# Replacements in an antibody Fv against a histidine kinase

The target is a histidine kinase from Mizugakiibacter sediminis, possibly a single domain of it.

Target sequence: MRVGELCNREVVFVRSDETARAAAEVMREFHVGDVVVVVERNGRNMPAGVVTDRDLAIEVVAKGVDPDAITAGDMITQRVVCAELEESYADVLDRMRRAGVRRMPVVDVHGALVGILALDDVLRFVSQQLAEIAQLITVQPQREAMVRA

Starting Fv, with heavy (HC) and light (LC) chains each numbered sequentially: VH: QVQLQESGPGLVKPSETLSLTCTVSGGSIRLKFWSWIRQPPGKGLEWIGYILGRVTVLYNPSLKSRVTISVDTAKNQFSLNLNSVTAADTAVYYCARQLDTKSKSGGNDEDLDVWGQGTPVTVSS VL: DIVMTQSPLSLPVTPGEPASMSCRSSQSLLDDKGNNYLDWYLQKPGQSPQLLIYLASKRASGVSDRFSGSGSGTNFTLKISRVEAEDVGVYYCMQDSDSPYTFGPGTKVDIK

The predicted pose of the binder on its target:
């Protein structure tokens, strides 16, 4: 199972030149705790970082900075890694575990933002596979009992 | 004005790792595309890859298994590591800025507009 | 990979005369918005490459209006209206439409 088949293609982002207030408004509107910060190149949105609600609390509220005076790009302080569309979900799970993250931006072959993979998406897939296996095991014994005289 | 300067060892032994650093002066490294390009002796240019911020890297597939590009924002530097080098990796290595902000450049600079002077690297047996 | 070819590979020129060179790509560099992702670079002897033209036809900052780019899709041309001695070097085209970004083999311009 590849990341491109599992990821959510409806990704929440802001441009690096948008304000911290705009980032917070996007988080509120879409009910997310983080947004991907992008820079446009050749008509593509290229991920430059991630800003979290914690970043807003620390960099804006705690410092008493006007949220219209600081940009999303200014708040990027940490490295974040992306998943590729053609990557296996197992490799991405390993990176999520090592980095301690539950969500990872997904990029195409050009490095453009095309989606987001959450731990929930992977968990849902694995759970469905286990349920299908359990149903196959159950059906086989029931079917054999029916056929026997 | 933005200036780029490559630094690193000029001689690397086969099978070892080539490590180069590009120092950016006269501007911030943040939120721009920073590229590595190389040129073997007497030959053309080969794009190695770029990095945007500390997140997005894009590598030439021919080198992807051996290459890492990274950024150190505190030092205003970005770096190239190329593992398991051979004689074929002998080249002049350039760092370059690929994008500038539209407000500073008038919105037209979406390509390799500032280059370092280049640093020759020889891989000797 | 998009293969870039250039012709001629060697171009002897006379100062004061016009010069022209071409670049061809194995795939179209034109997007659905009308942009052609083709650059031209000049590498003077002993120097780093410098950007001349981007988006096929736009001159980079500080580049003489003697240089002009044209073309679309897979065929592109760089023209120098009046060659000067300082124009000697190797001219590379590069595509940044699709990864990996690739350069042509270069056109070496020499004063005869």
């Amino acid at each position: 199972m590849r990341v491109g088949e599992l990821c959510n293609r409806e990704v929440v982002f802001v441009r690096s030149d948008e304000t911290a207030r705009a980032a917070a408004e996007v988080m509120r509107e879409f009910h997310v705790g983080d947004v991907v910060v992008v820079v446009e190149r050749n008509g593509r949105n290229m991920p430059a970082g991630v800003v979290t609600d914690r970043d807003l609390a620390i960099e804006v509220v705690a410092k008493g900075v006007d949220p219209d005076a600081i940009t999303a790009g200014d708040m990027i302080t940490q490295r974040v890694v992306c998943a590729e569309l053609e990557e296996s979900y197992a490799d991405v799970l390993d990176r999520m575990r090592r980095a301690g993250v539950r969500r990872m931006p997904v990029v195409d072959v050009h490095g453009a933002l095309v989606g987001i993979l959450a731990l929930d998406d992977v968990l849902r897939f694995v759970s469905q596979q286990l349920a299908e296996i359990a149903q196959l095991i159950t059906v086989q014994p029931q079917r054999e009992a029916m056929v026997r005289a | 004005q933005v200036q780029l300067q490559e630094s690193g060892p000029g001689l690397v032994k086969p099978s070892e790792t080539l490590s180069l650093t590009c120092t950016v002066s006269g501007g911030s490294i943040r939120l721009k595309f920073w590229s590595w390009i190389r040129q073997p002796p007497g030959k053309g240019l080969e794009w190695i890859g770029y990095i945007l911020g500390r997140v997005t890297v894009l590598y030439n597939p021919s080198l992807k298994s051996r290459v890492t590009i990274s950024v150190d924002t505190a030092k205003n530097q970005f770096s190239l590591n190329l593992n398991s080098v051979t004689a074929a990796d002998t080249a002049v290595y350039y760092c370059a800025r690929q994008l500038d902000t539209k407000s500073k450049s008038g919105g037209n600079d979406e390509d390799l507009d500032v280059w370092g002077q280049g640093t020759p690297v020889t891989v000797s047996s | 990979d998009i293969v870039m070819t250039q012709s001629p590979l060697s171009l002897p020129v006379t100062p004061g005369e016009p010069a022209s060179m071409s670049c061809r790509s194995s795939q179209s560099l034109l997007d659905d918005k009308g942009n052609n992702y083709l650059d031209w670079y000049l590498q003077k002897p002993g120097q780093s490459p410098q950007l001349l033209i981007y988006l096929a036809s736009k001159r980079a900052s500080g580049v003489s209006d003697r240089f002009s780019g044209s073309g679309s899709g897979t065929n592109f041309t760089l023209k120098i209206s009046r060659v000067e001695a300082e124009d000697v070097g190797v001219y590379y085209c590069m595509q940044d439409s699709d990864s990996p970004y690739t350069f042509g083999p270069g056109t070496k311009v020499d004063i005869k």

All structures and binding effects here come from computation, and none is an experimental finding.

1. LC D96->T, in CDR-L3, gives a poorer predicted binder than the starting design. It trades a carboxylate for a neutral, β-branched side chain. Neither Fv is placed reliably on the target, so no particular contact can be blamed, and the start remains the current lead.

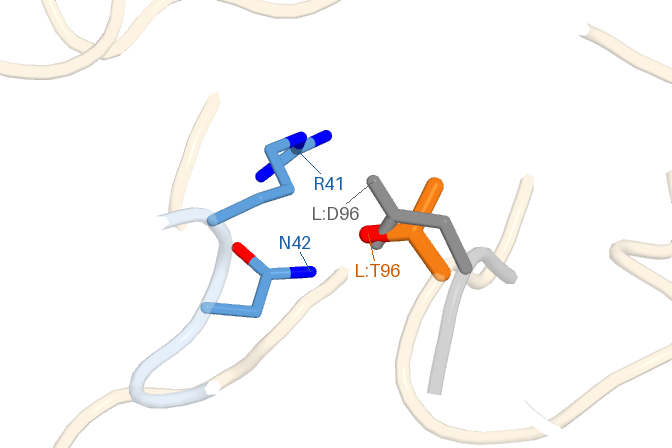
LC D96->T with target R41 and N42, showing the old side chain in gray, the new one in orange and target residues in blue. The close-ups each come from a single predicted structure, whose polar contacts are dashed; the text goes by what most predictions agree on, which may be fewer bonds.

2. With HC L52->R in CDR-H2 and LC Y37->S in CDR-L1, predicted affinity falls. One replacement puts a charge where an aliphatic group was, and the other removes an aromatic ring. Lost hydrophobic surface may be the cost, but the binding mode is uncertain and the two effects cannot be separated. Both are dropped.

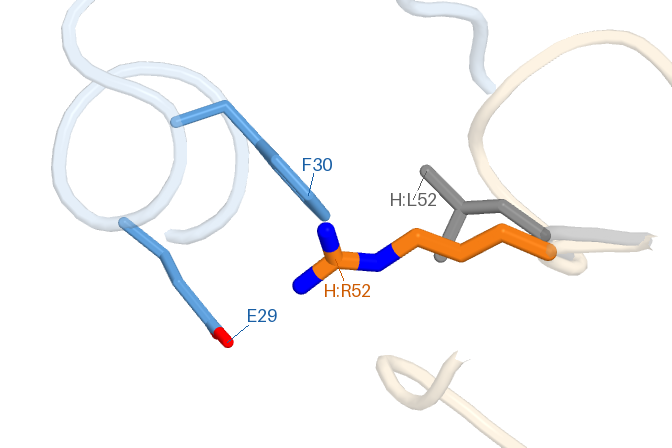
HC L52->R with target E29 and F30, the old binder superposed on the new pose.

3. HC F33->W, in CDR-H1, is predicted to be damaging. The indole preserves aromatic character while adding bulk and an NH donor, so aromaticity alone seems insufficient here. There is no dependable complex to show why, and the phenylalanine stays.

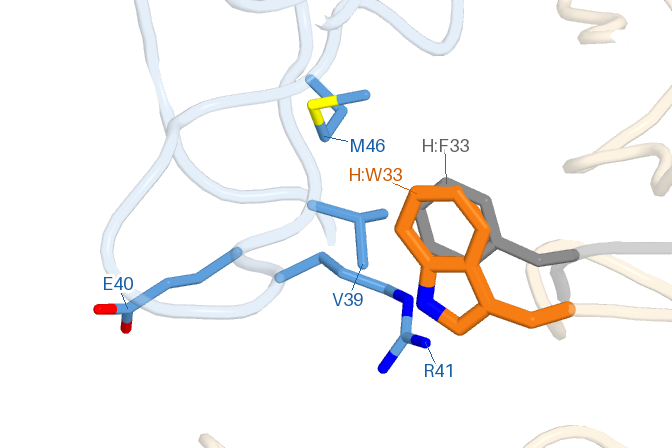
HC F33->W with target V39, E40, R41 and M46.

4. The CDR-H1 mutant HC L31->R is a poorer predicted binder than the current lead. A compact hydrophobic side chain becomes long and cationic, but with the docking unresolved on both sides, contacts offer no explanation. Leucine is retained.

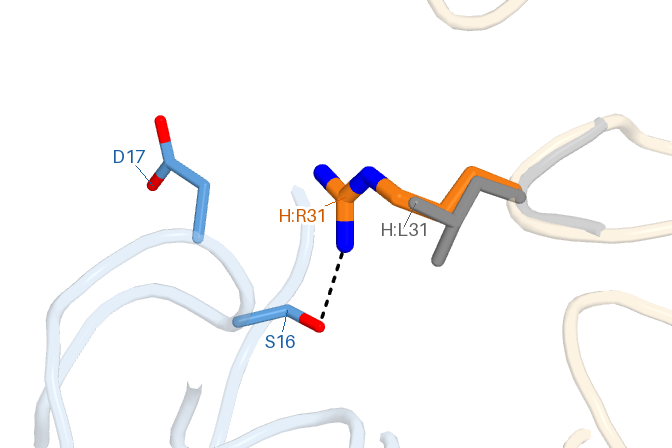
HC L31->R with target S16 and D17, the old binder overlaid on the new pose.

5. Combining HC F33->D in CDR-H1 with HC T56->Y in CDR-H2 lowers predicted affinity. One loop exchanges a ring for a short acid while the other gains a bulky phenol. Either could be responsible, since the model settles on no clear orientation, and neither is kept.

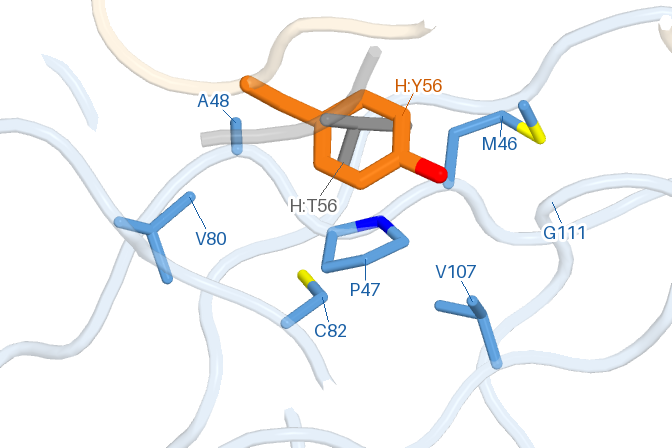
HC T56->Y with target M46, P47, A48, V80 and neighboring residues.

6. HC R30->Y and HC L31->T, adjacent in CDR-H1, are together predicted to be damaging. The loop gives up a positive charge and a leucine for two hydroxyl-bearing side chains. Its placement is too uncertain to interpret, and the current lead is unchanged.

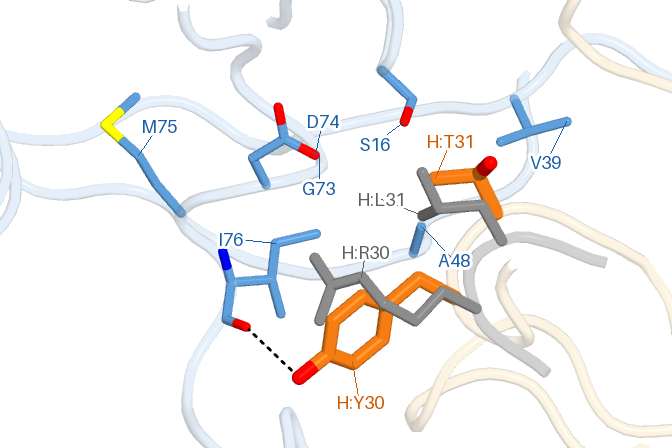
HC R30->Y and HC L31->T with target residues including S16, G73, D74 and I76.

7. HC F33->Y in CDR-H1 and HC L52->Y in CDR-H2 make a poorer predicted binder. Both add a hydroxyl to a nonpolar position, which could be costly if it were buried without a partner. That is conjecture in the absence of a reliable structure, and the pair is set aside.

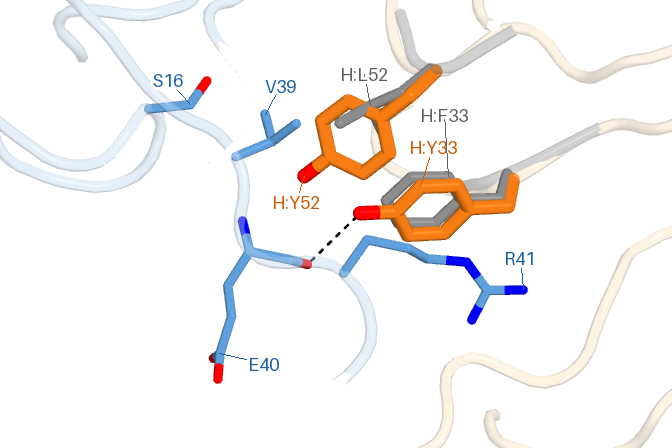
HC F33->Y and HC L52->Y with target S16, V39, E40 and R41, the old binder superposed on the new pose.

8. With HC Q98->L in CDR-H3 and LC S97->K in CDR-L3, predicted affinity rises. The Fv now adopts a pose definite enough to read. HC L98 only grazes target R41, and LC K97 makes a backbone hydrogen bond to target R44. That bond does not require a lysine side chain, so the benefit may be indirect, perhaps through loop conformation. Neither replacement can be credited alone, and the double mutant becomes the current lead.

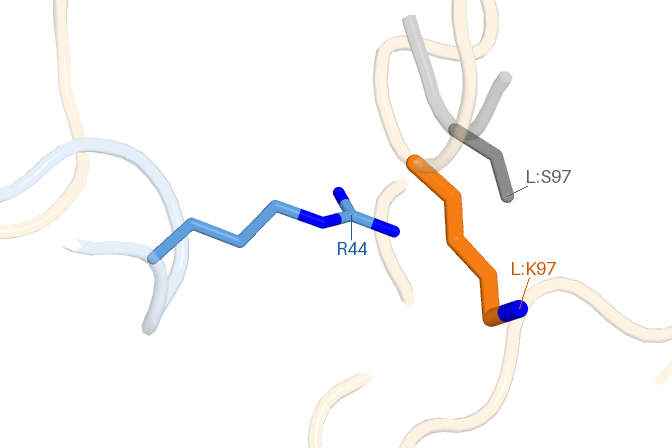
LC S97->K with target R44.

9. HC F33->E, HC L98->V and LC Y37->K, spanning CDR-H1, CDR-H3 and CDR-L1, give a far poorer predicted binder. In the current lead, HC F33 lies against target V39, R41 and M46, while HC L98 brushes R41. LC Y37 rests on target N42 and hydrogen-bonds to its backbone. The mutant loses its defined pose altogether. Exchanging two packed rings for flexible, charged side chains is a plausible cause, although the shorter valine may contribute. All three are discarded.

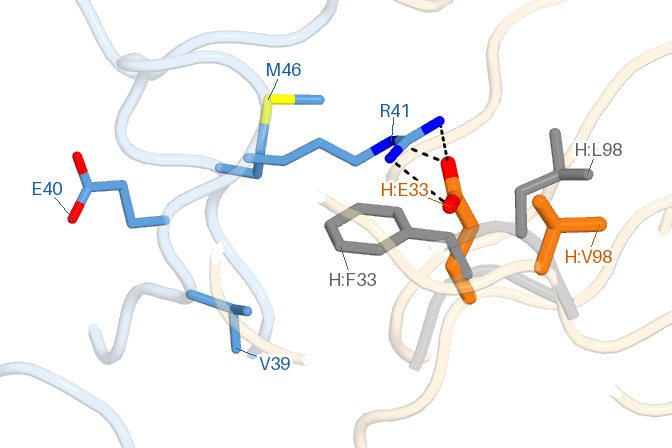
HC F33->E and HC L98->V with target V39, E40, R41 and M46.

10. HC G53->D, in CDR-H2, is predicted to be advantageous. The glycine has no persistent target contact, and the aspartate only just reaches target A48. More happens around it: HC V55 moves from target R79 onto P47 and A48, HC L31 picks up target S16, and HC K102 is no longer near the like charge of target R15. I infer that replacing the flexible glycine helps reseat the heavy chain. This mutant is now the current lead.

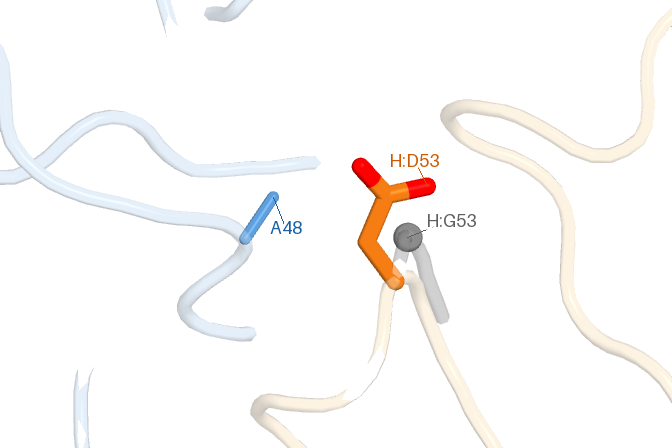
HC G53->D with target A48.

11. When CDR-H1 takes HC L31->I and HC F33->I, predicted affinity falls steeply. HC I31 keeps target G73 but loses S16, and HC I33 keeps target R41 but loses V39 and M46. Both positions remain hydrophobic, which points to shape: a β-branched isoleucine probably matches neither the reach of leucine nor the broad face of phenylalanine. Their separate costs are unknown, and the current lead stands.

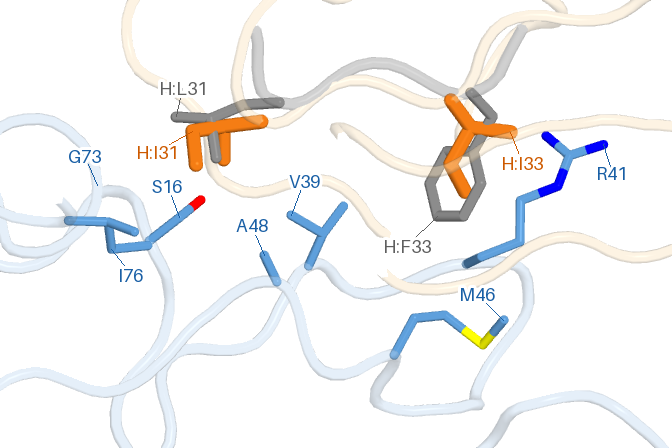
HC L31->I and HC F33->I with target residues including S16, V39, R41, M46 and G73.

12. HC L58->Y, in CDR-H2, yields a poorer predicted binder. Leucine sits against target H110, and tyrosine extends that contact to V109. Elsewhere, however, HC L31 leaves target S16 and HC V55 leaves target P47. The larger ring appears to gain local packing by disturbing the fit of the surrounding loops, and it is not adopted.

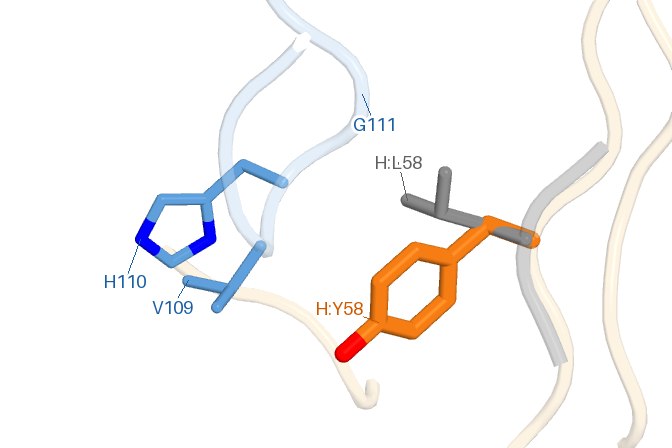
HC L58->Y with target V109, H110 and G111.

13. HC R54->D in CDR-H2 and HC S103->G in CDR-H3 produce a better predicted binder. HC R54 makes a backbone hydrogen bond to target R79, whereas HC D54 packs against that residue. An acid should suit an arginine neighbor better than another arginine does, although no salt bridge is modelled. HC position 103 has no lasting target contact before or after, so any contribution there is presumably conformational. The two enter the current lead together, their effects unseparated.

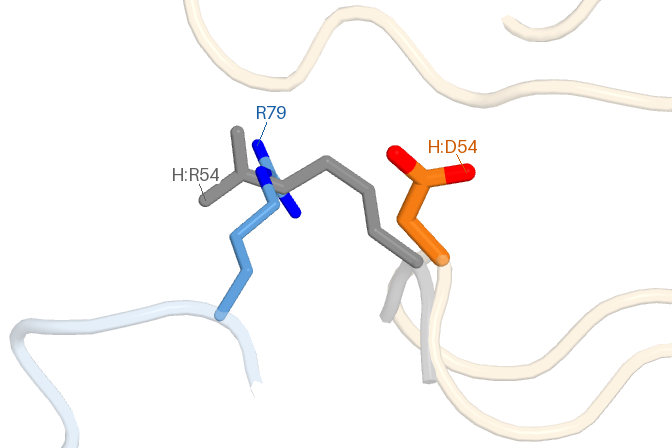
HC R54->D with target R79.

14. HC L58->Q in CDR-H2, with HC L99->A and HC T101->D in CDR-H3, is predicted to be advantageous. HC Q58 still lies on target H110, and HC A99 preserves the backbone hydrogen bond to target R41. Where HC T101 has no stable contact, HC D101 packs against target E40 and R41, forms a main-chain hydrogen bond with the E40 backbone, and bonds to the backbone of N42 and G43. These bonds may outweigh its proximity to the negative charge of target E40, though no mutant tests it alone. Nearby, HC L98 settles onto target R41 and HC D100 shifts from target R41 to V39. Against that, HC L31 loses target V39, HC T56 loses target M46, and HC K104 approaches the like charge of target R41. All three replacements are carried forward.

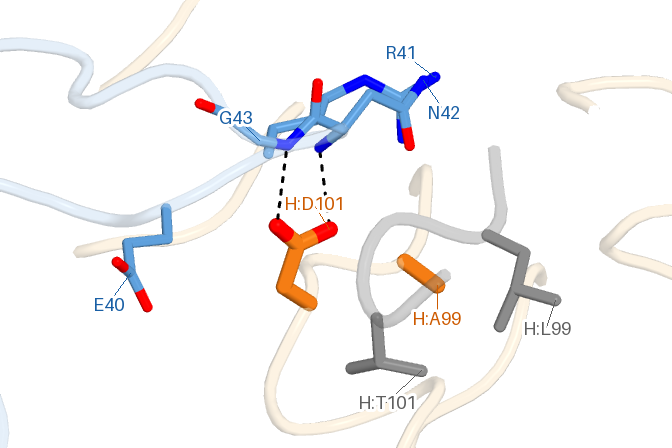
HC T101->D and HC L99->A with target E40, R41, N42 and G43.

Mutant 14 is the best design overall, a far better predicted binder than the start, with a confidently modelled interface. It carries HC G53->D, R54->D, L58->Q, Q98->L, L99->A, T101->D and S103->G, plus LC S97->K.

Final sequence: VH: QVQLQESGPGLVKPSETLSLTCTVSGGSIRLKFWSWIRQPPGKGLEWIGYILDDVTVQYNPSLKSRVTISVDTAKNQFSLNLNSVTAADTAVYYCARLADDKGKSGGNDEDLDVWGQGTPVTVSS VL: DIVMTQSPLSLPVTPGEPASMSCRSSQSLLDDKGNNYLDWYLQKPGQSPQLLIYLASKRASGVSDRFSGSGSGTNFTLKISRVEAEDVGVYYCMQDKDSPYTFGPGTKVDIK

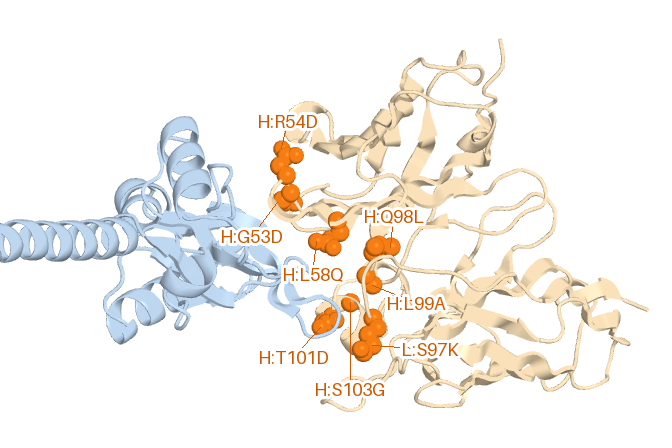
The whole final complex, with the target pale blue, the binder pale orange and side chains that differ from the start as orange spheres.

The predictions favor a binder that covers target V39, M46, P47 and A48 with closely fitting nonpolar side chains, here HC F33, L52 and V55. Alongside, HC L31 rests on target S16 and G73, and HC R30 and T56 hydrogen-bond to the target backbone. Phenylalanine looks preferred at HC 33, and leucine at HC 31 and 52. Every mutant altering them fares worse, though most carry other replacements too.

Along target E40 to R44, the predictions favor hydrogen-bonding partners and acids. HC D101 and LC Y37 engage the backbone, LC Y101 packs on and bonds to target R41, and LC D96 and D98 form salt bridges with target R41 and R44, respectively. Elsewhere, HC K102 pairs with target D17, aspartate is preferred to glycine at HC 53, and an acid at HC 54 appears to suit target R79.

The predictions argue against putting charged or β-branched residues at HC 31 and 33, removing the LC D96 carboxylate and, less certainly, giving up the LC Y37 ring. They also disfavor tryptophan at HC 33 and tyrosine at HC 58, where a flexible, medium-sized side chain seems to fit better.